# Designing a minibinder against a luciferase-like domain-containing protein

The target is a luciferase-like domain-containing protein from Actinomycetota.

Target sequence: MLAALGPKMLDLAGSRARGAHPYLVTPEHTRQVRERLGAGPLVLPEQTVILTTDADEAHTIGRSWLGGYLGLPNYANNVRRLGFTDEDITSVSDRLFDALIAWGDEEAVGRRVAEHHAAGADHVCIQVLTADQQAFPREQWRRLAAALL

Starting binder sequence: GSKYAASFIDEETKTVFVFDKNGNEVASYYVSEDATPLYDARKGRLYVIYPDGTVEIYDEKDLH

The two are predicted to dock like this:
């Protein structure tokens, strides 16, 4: 990693807008945010990705991580507003997991990114989750960068 | 458009990493612990978003 910017560069070149950076959301949530905010503000959702086509592996990597967030009222209430039941939330059901996490190969991730854009996102920020959450997921980032062209 | 292809955020370090079409890391951006940098390679823009919903916008040409 190389630091490319200092504060002087940012002070010289910026402009300002309003925006939202939603986390642990679906393309439907993106659509609702765009509708609520109107055309002007930036909608910049983050999409969590797990790069494997093995469903058991994806769920093993992500269910406990996602369950931790769903134990927090803000995240639980948000998915409840999106139509998920208390059972979905408590169990971290496959239906809820698959709605919040984009897992699969690079094409599956690309499809989810496109869904957010179609729903009104200005930019989709990818976060990669792996089995070793303390390691930089550099290989996965490289694969996604090469494919998302 | 941008000469870069994709970017990814590391939320723990508040650092966004930018990659070219071959998957090589070519840049990274950090501002502060309370600001999230997001790089839109398709539009050639860096967004810096703050907790209050303010977004600073920088064009790639100004970042060198």
């Amino acid at each position: 990693m190389l630091a490319a910017l200092g504060p002087k560069m940012l002070d010289l070149a910026g402009s300002r807008a309003r925006g939202a950076h939603p986390y642990l959301v679906t393309p439907e949530h993106t659509r609702q945010v765009r509708e609520r905010l109107g055309a002007g503000p930036l909608v910049l959702p983050e999409q969590t990705v797990i790069l494997t086509t093995d469903a058991d592996e994806a769920h093993t990597i992500g269910r406990s991580w996602l369950g931790g967030y769903l134990g927090l009222p803000n995240y639980a209430n948000n998915v409840r507003r999106l139509g998920f039941t208390d059972e979905d939330i408590t169990s971290v059901s496959d239906r809820l997991f698959d709605a919040l996490i984009a897992w699969g190969d690079e094409e599956a991730v690309g499809r989810r990114v496109a869904e957010h854009h179609a729903a009104g996102a200005d930019h989709v920020c990818i976060q990669v989750l792996t089995a070793d959450q303390q390691a930089f997921p550099r290989e996965q980032w490289r694969r996604l960068a090469a494919a998302l062209l | 458009g941008s000469k870069y292809a994709a970017s990814f955020i590391d939320e723990e370090t508040k650092t966004v990493f930018v990659f070219d079409k071959n998957g090589n890391e070519v840049a990274s951006y950090y501002v502060s612990e309370d600001a999230t940098p997001l790089y839109d390679a398709r539009k050639g823009r860096l967004y810096v978003i703050y907790p209050d919903g303010t977004v600073e916008i920088y064009d790639e040409k100004d970042l060198h």

All structures and binding outcomes here are computed rather than measured, and they may be mistaken.

## 1. Gly23Ser

Binder Gly23 sits in a loop, grazing target Arg142, Ala145 and Ala146. The Gly23Ser mutant is predicted to bind less tightly than the starting design. Serine hydrogen-bonds to target Arg138 and Arg142, but distant contacts change too, so the new bonds may come at the expense of the overall fit.

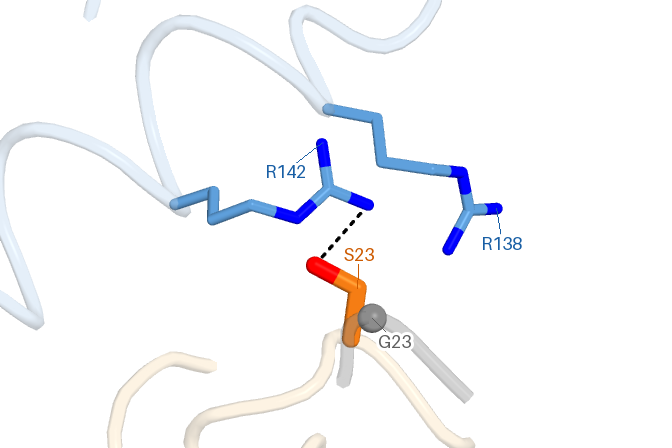
Gly23Ser near target Arg138 and Arg142, with the old residue gray, the new one orange and target residues blue. The close-ups each come from a single predicted structure, whose polar contacts are dashed; some don't hold up in repeat predictions, and the text doesn't count them.

## 2. Tyr47Phe+Tyr58Asp

Binder Tyr47, in strand 5, rests against target Leu42 and Leu44, while Tyr58, in strand 6, covers target Leu10, Ala13 and Gly14. After both replacements, the modelled interface is far less stable. No reliable bound arrangement emerges. Placing a charge against a nonpolar patch is a plausible cause, although neither replacement is tested alone.

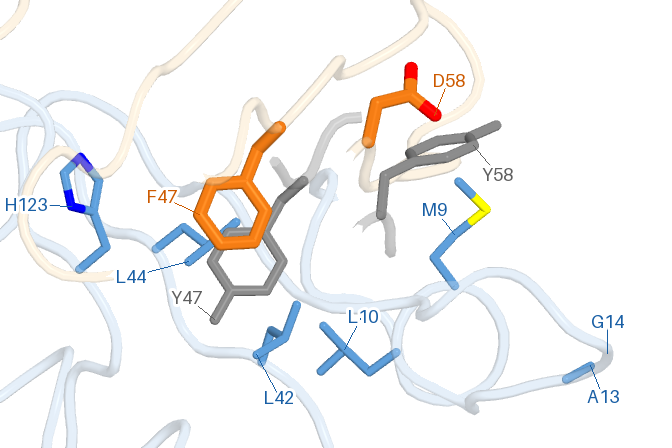
Tyr47Phe+Tyr58Asp with target Leu10, Ala13, Gly14, Leu42 and Leu44.

## 3. Asp10Glu+Tyr47Ile

Binder Asp10, in strand 1, brushes target Phe136 and Trp141, and Tyr47 contacts target Leu42 and Leu44. With these replacements, predicted affinity falls sharply. The binder cannot be placed with confidence. Both mutants lacking Tyr47 fare badly, hinting that it matters, but each carries a second change.

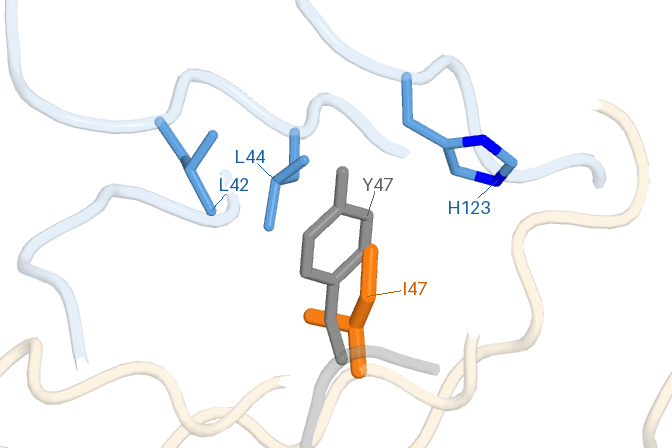
Tyr47Ile beside target Leu42, Leu44 and His123.

## 4. Glu25Phe

Binder loop residue Glu25 forms a salt bridge with target Arg138. The prediction flags Glu25Phe for a loss of affinity. Phenylalanine finds no lasting partner, so the binder probably gives up a charge pair without gaining local packing.

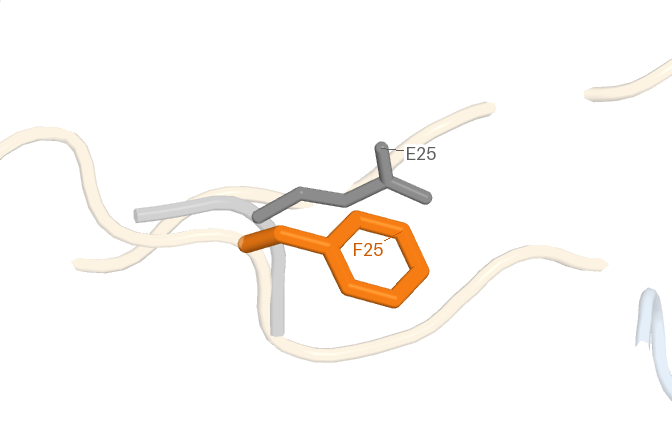
Glu25Phe, with no target residue near enough to show.

## 5. Phe17Val+Gly23Arg

Binder Phe17, in strand 2, lies against target Phe136 and Trp141, and Gly23 skims the target helix bearing Arg142. This mutant is predicted to bind far less tightly than the starting design. Its placement is uncertain. Valine may underfill the aromatic contact, or arginine may be repelled by the target's arginines.

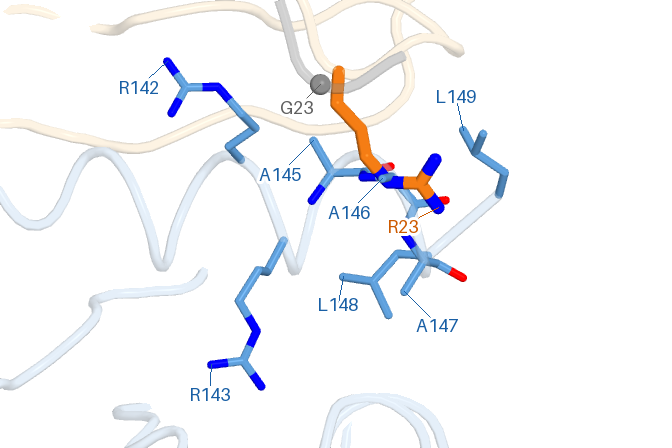
Gly23Arg overlaid on the earlier complex, near target Arg142, Arg143, Ala145 and Ala146.

## 6. Ala5Arg+Gly23Asp

In the binder's loops, Ala5 touches target Leu149 and Gly23 lies near target Arg142. The computed interface becomes less stable. Binder Arg5 leans on target Trp141, and Asp23 forms salt bridges with target Arg138 and Arg142. Complementary charges do not rescue the pair; this loop may prefer glycine's flexibility at position 23.

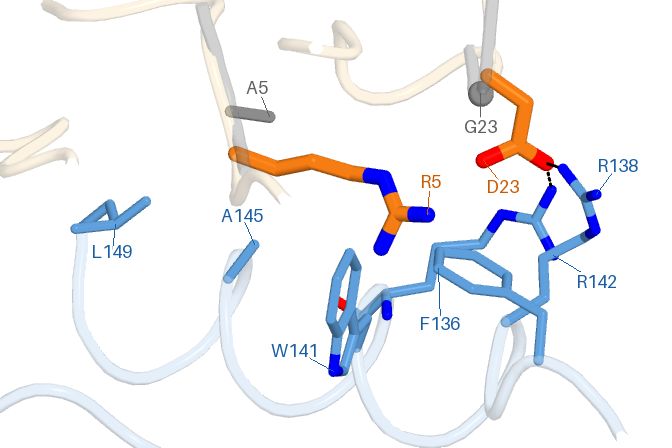
Ala5Arg+Gly23Asp with target Arg138, Trp141, Arg142 and Leu149.

## 7. Glu56Asp+Ile57Val

In binder strand 6, Glu56 forms a salt bridge with target Arg16, while Ile57 pairs with the backbone of target Ser15 and touches target Leu42. Shortening both side chains lowers predicted affinity. The salt bridge and backbone bond survive, but valine no longer reaches Leu42, making lost packing a likely contributor.

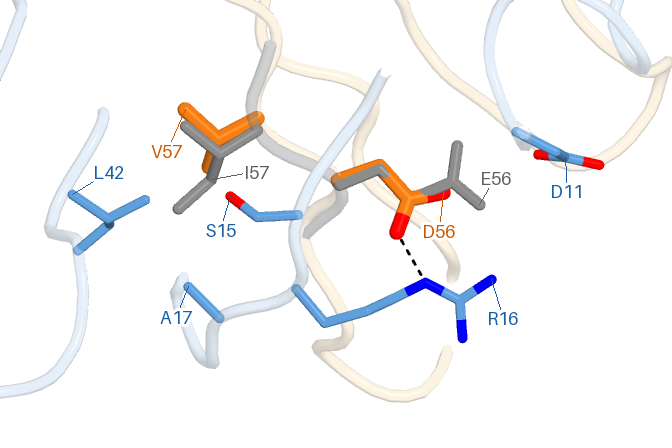
Glu56Asp+Ile57Val beside target Ser15, Arg16 and Leu42.

## 8. Phe8Ile

Binder Phe8, in strand 1, nestles among target Ile126, Trp141, Leu144 and Ala145. Phe8Ile is flagged for a predicted affinity loss. Isoleucine touches only target Phe136, suggesting that a smaller, branched side chain cannot fill the ring's hydrophobic site.

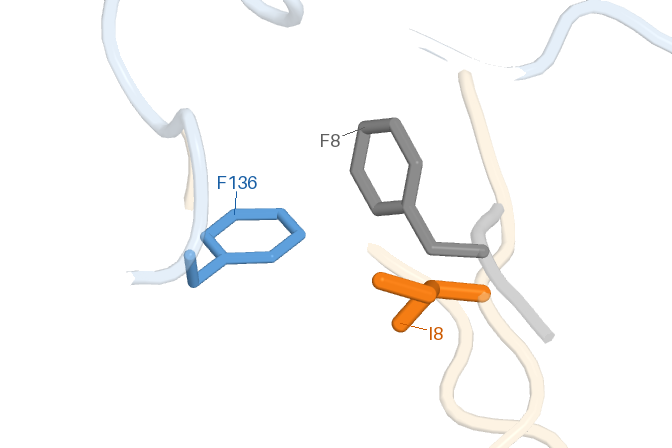
Phe8Ile beside target Phe136.

## 9. Ala6Val+Thr54Ile

Binder Ala6, in strand 1, touches target Ala145, and Thr54, in strand 6, hydrogen-bonds to target Arg18. This mutant is predicted to bind more tightly and becomes the best design so far, so both replacements carry forward.

The binder shifts, setting Val6 against target Val113 and Ile126, and Ile54 against target Arg18. Binder Ser2 and Lys3 now hydrogen-bond to the backbone of target Leu148. Better hydrophobic packing and an anchored N-terminus probably help, though neither replacement can be credited alone.

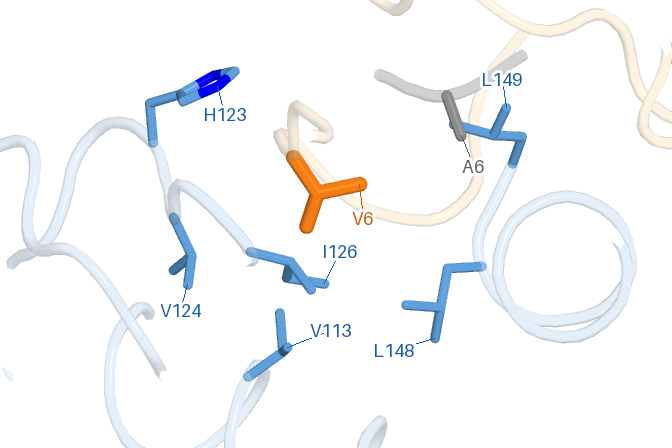
Ala6Val with target Val113, Ile126 and Leu148.

## 10. Tyr39Phe

Binder Tyr39, in strand 4, now only grazes target His123. After Tyr39Phe, the modelled interface is far less stable than in the best design so far. Phe39 makes a backbone hydrogen bond to His123, but the binder moves and its Ser2 and Lys3 release target Leu148. The contacts do not explain why removing a hydroxyl has such reach.

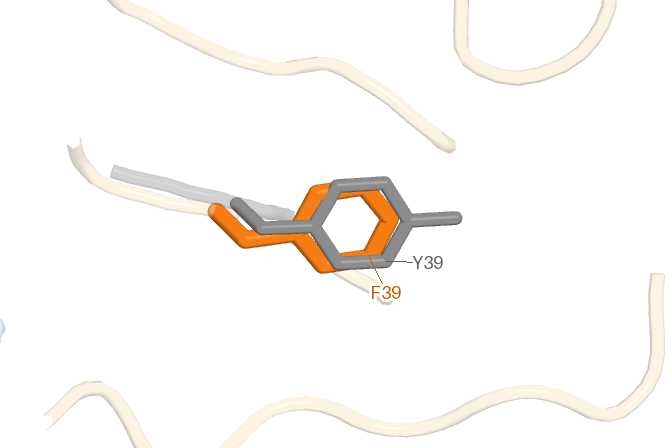
Tyr39Phe, with no target residue close enough to draw.

## 11. Phe8Leu+Tyr39Arg

Binder Phe8 fills the site around target Ile126 and Trp141, while Tyr39 brushes target His123. With both replaced, expected affinity drops steeply. Arg39 makes a backbone bond to target His123, but Leu8 misses target Leu144 and Leu149, and the N-terminal bonds to target Leu148 disappear. Either change could be responsible, since both positions are sensitive when altered singly.

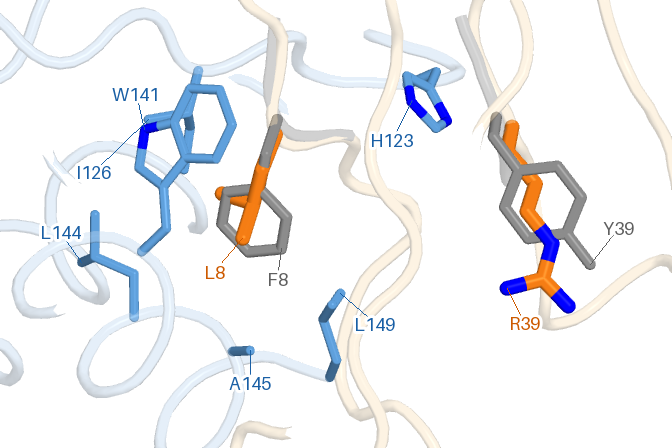
Phe8Leu+Tyr39Arg with target His123, Ile126, Trp141 and Leu144.

## 12. Asp40Asn

Binder Asp40, in strand 4, rests on target His123. The prediction marks Asp40Asn as roughly neutral for affinity, and it is not kept. Asparagine preserves the contact, suggesting that the charge is dispensable, although binder Tyr47 loses touch with target Leu42.

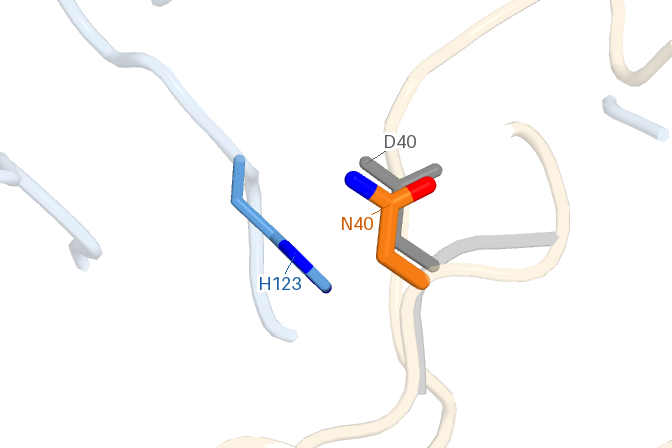
Asp40Asn beside target His123.

## 13. Ser7Asn+Tyr30Ile

Binder Ser7, in strand 1, hydrogen-bonds to target His123 and pairs with the backbone of target Val124 and Ile126. Binder Tyr30, in strand 3, skims target Ala3, Ala4 and Leu5. The mutant is predicted to bind far less tightly than the best design so far.

The binder shifts, and Ile30 meets target Pro7, Lys8 and Met9, but Asn7 holds no steady contact. Losing the strand pairing and N-terminal bonds probably outweighs the new patch.

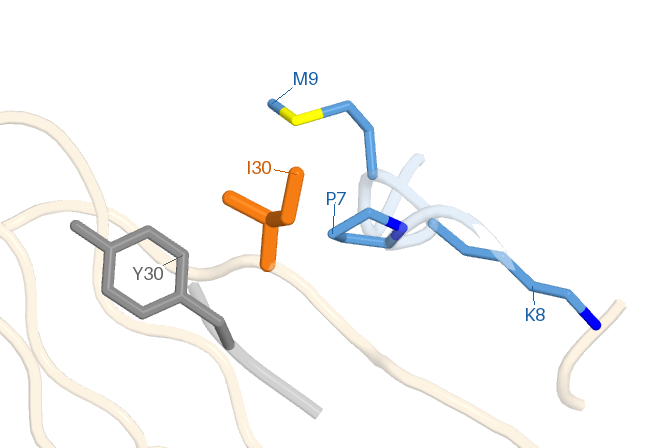
Tyr30Ile beside target Pro7, Lys8 and Met9.

## 14. Val6Ile+Ser28Ala

Binder Val6 contacts target Val113 and Ile126, while Ser28, in strand 3, hardly reaches the target's first residues. The predicted interface is much less stable after these replacements. The binder repositions, with Ile6 on target Trp141 and Tyr4 leaving target Gly110 and Ala114. Isoleucine may be too large for valine's site, though Ser28Ala could contribute.

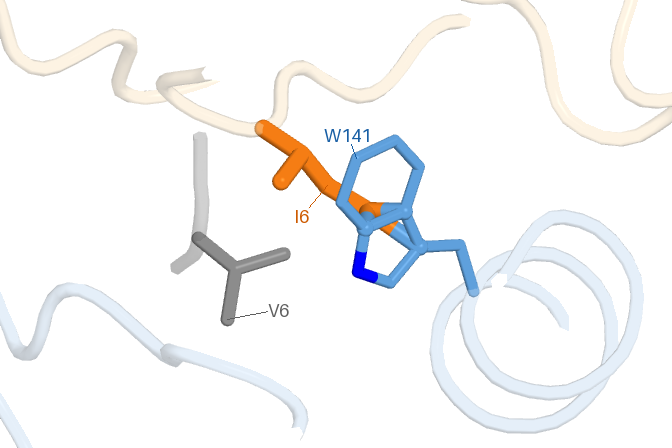
Val6Ile beside target Trp141.

## 15. Asp59Pro

Binder Asp59, in strand 6, has no lasting target contact. With Asp59Pro, predicted affinity rises, and the replacement joins the best design so far. Proline makes no steady contact either. Elsewhere, binder Asp40 and Lys43 gain hydrogen bonds to target His123 and Asp122, respectively, while some other contacts lapse. Proline may restrain the backbone helpfully, but the contacts do not establish this.

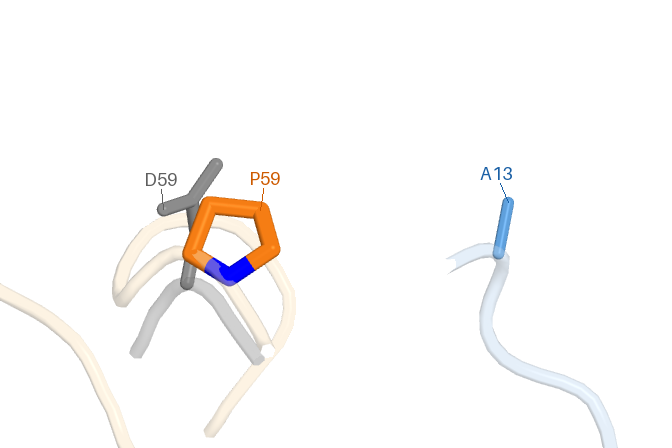
Asp59Pro near target Ala13.

## 16. Tyr29Phe+Lys43Arg

Binder Tyr29, in strand 3, has no steady target partner, while loop residue Lys43 bonds to the backbone of target Asp122. This pair is flagged for a large predicted affinity loss. Arg43 keeps the bond, yet the binder shifts and its Ser2 and Lys3 let go of target Leu148. Local contacts leave the shift unexplained.

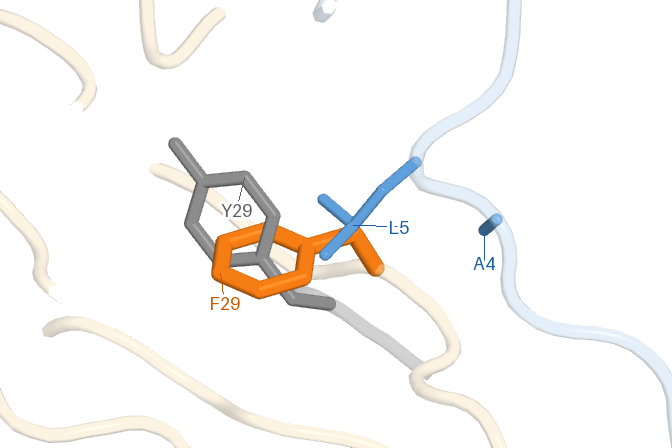
Tyr29Phe near target Ala4 and Leu5.

## 17. Ser2Ala

Ser2, in the binder's N-terminal loop, hydrogen-bonds to the backbone of target Leu148 and touches target Leu149. The Ser2Ala mutant is expected to bind far less tightly than the best design so far. Alanine keeps neither contact, the binder moves, and its Lys3 and Tyr4 also lose partners. The serine hydroxyl probably helps pin this whole segment.

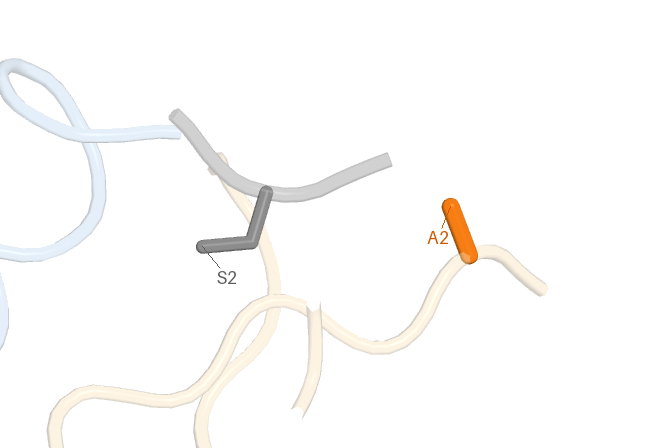
Ser2Ala, with no target residue within drawing range.

## The best design and what the target favors

The best design overall carries Ala6Val+Thr54Ile+Asp59Pro. It has a confidently modelled interface and is predicted to bind far better than the start.

Final sequence: GSKYAVSFIDEETKTVFVFDKNGNEVASYYVSEDATPLYDARKGRLYVIYPDGIVEIYPEKDLH

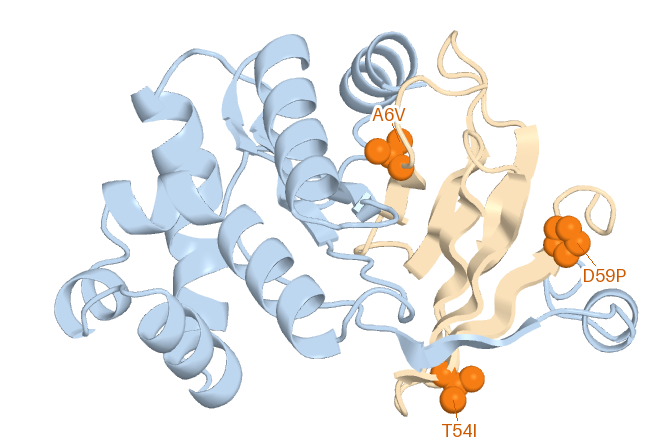
The final complex, with the target pale blue, the binder pale orange and the side chains of Ala6Val+Thr54Ile+Asp59Pro as orange spheres.

The predictions favor backbone pairing at three places: binder strand 1 with target Val124 and Ile126, strand 6 with target Ser15, Ala17 and Gly19, and the N-terminus with target Leu148. Once that N-terminal anchor forms, every large predicted loss includes breaking the bond from binder Lys3 to Leu148.

For binder side chains, they favor serine at 2, a compact valine at 6 together with isoleucine at 54, an aromatic ring at 8, tyrosine at 39 and proline at 59. Less directly, the double mutants support keeping Ser7, Phe17 against target Phe136, Tyr47 and Ile57 against target Leu42, and Tyr58. Binder position 40 accepts aspartate or asparagine.

They discourage shrinking the hydrophobic residues at the interface and, at least in the starting design, replacing binder Gly23 or putting phenylalanine at 25. Even a conservative replacement is best avoided when it gains a local contact but disturbs the backbone anchors.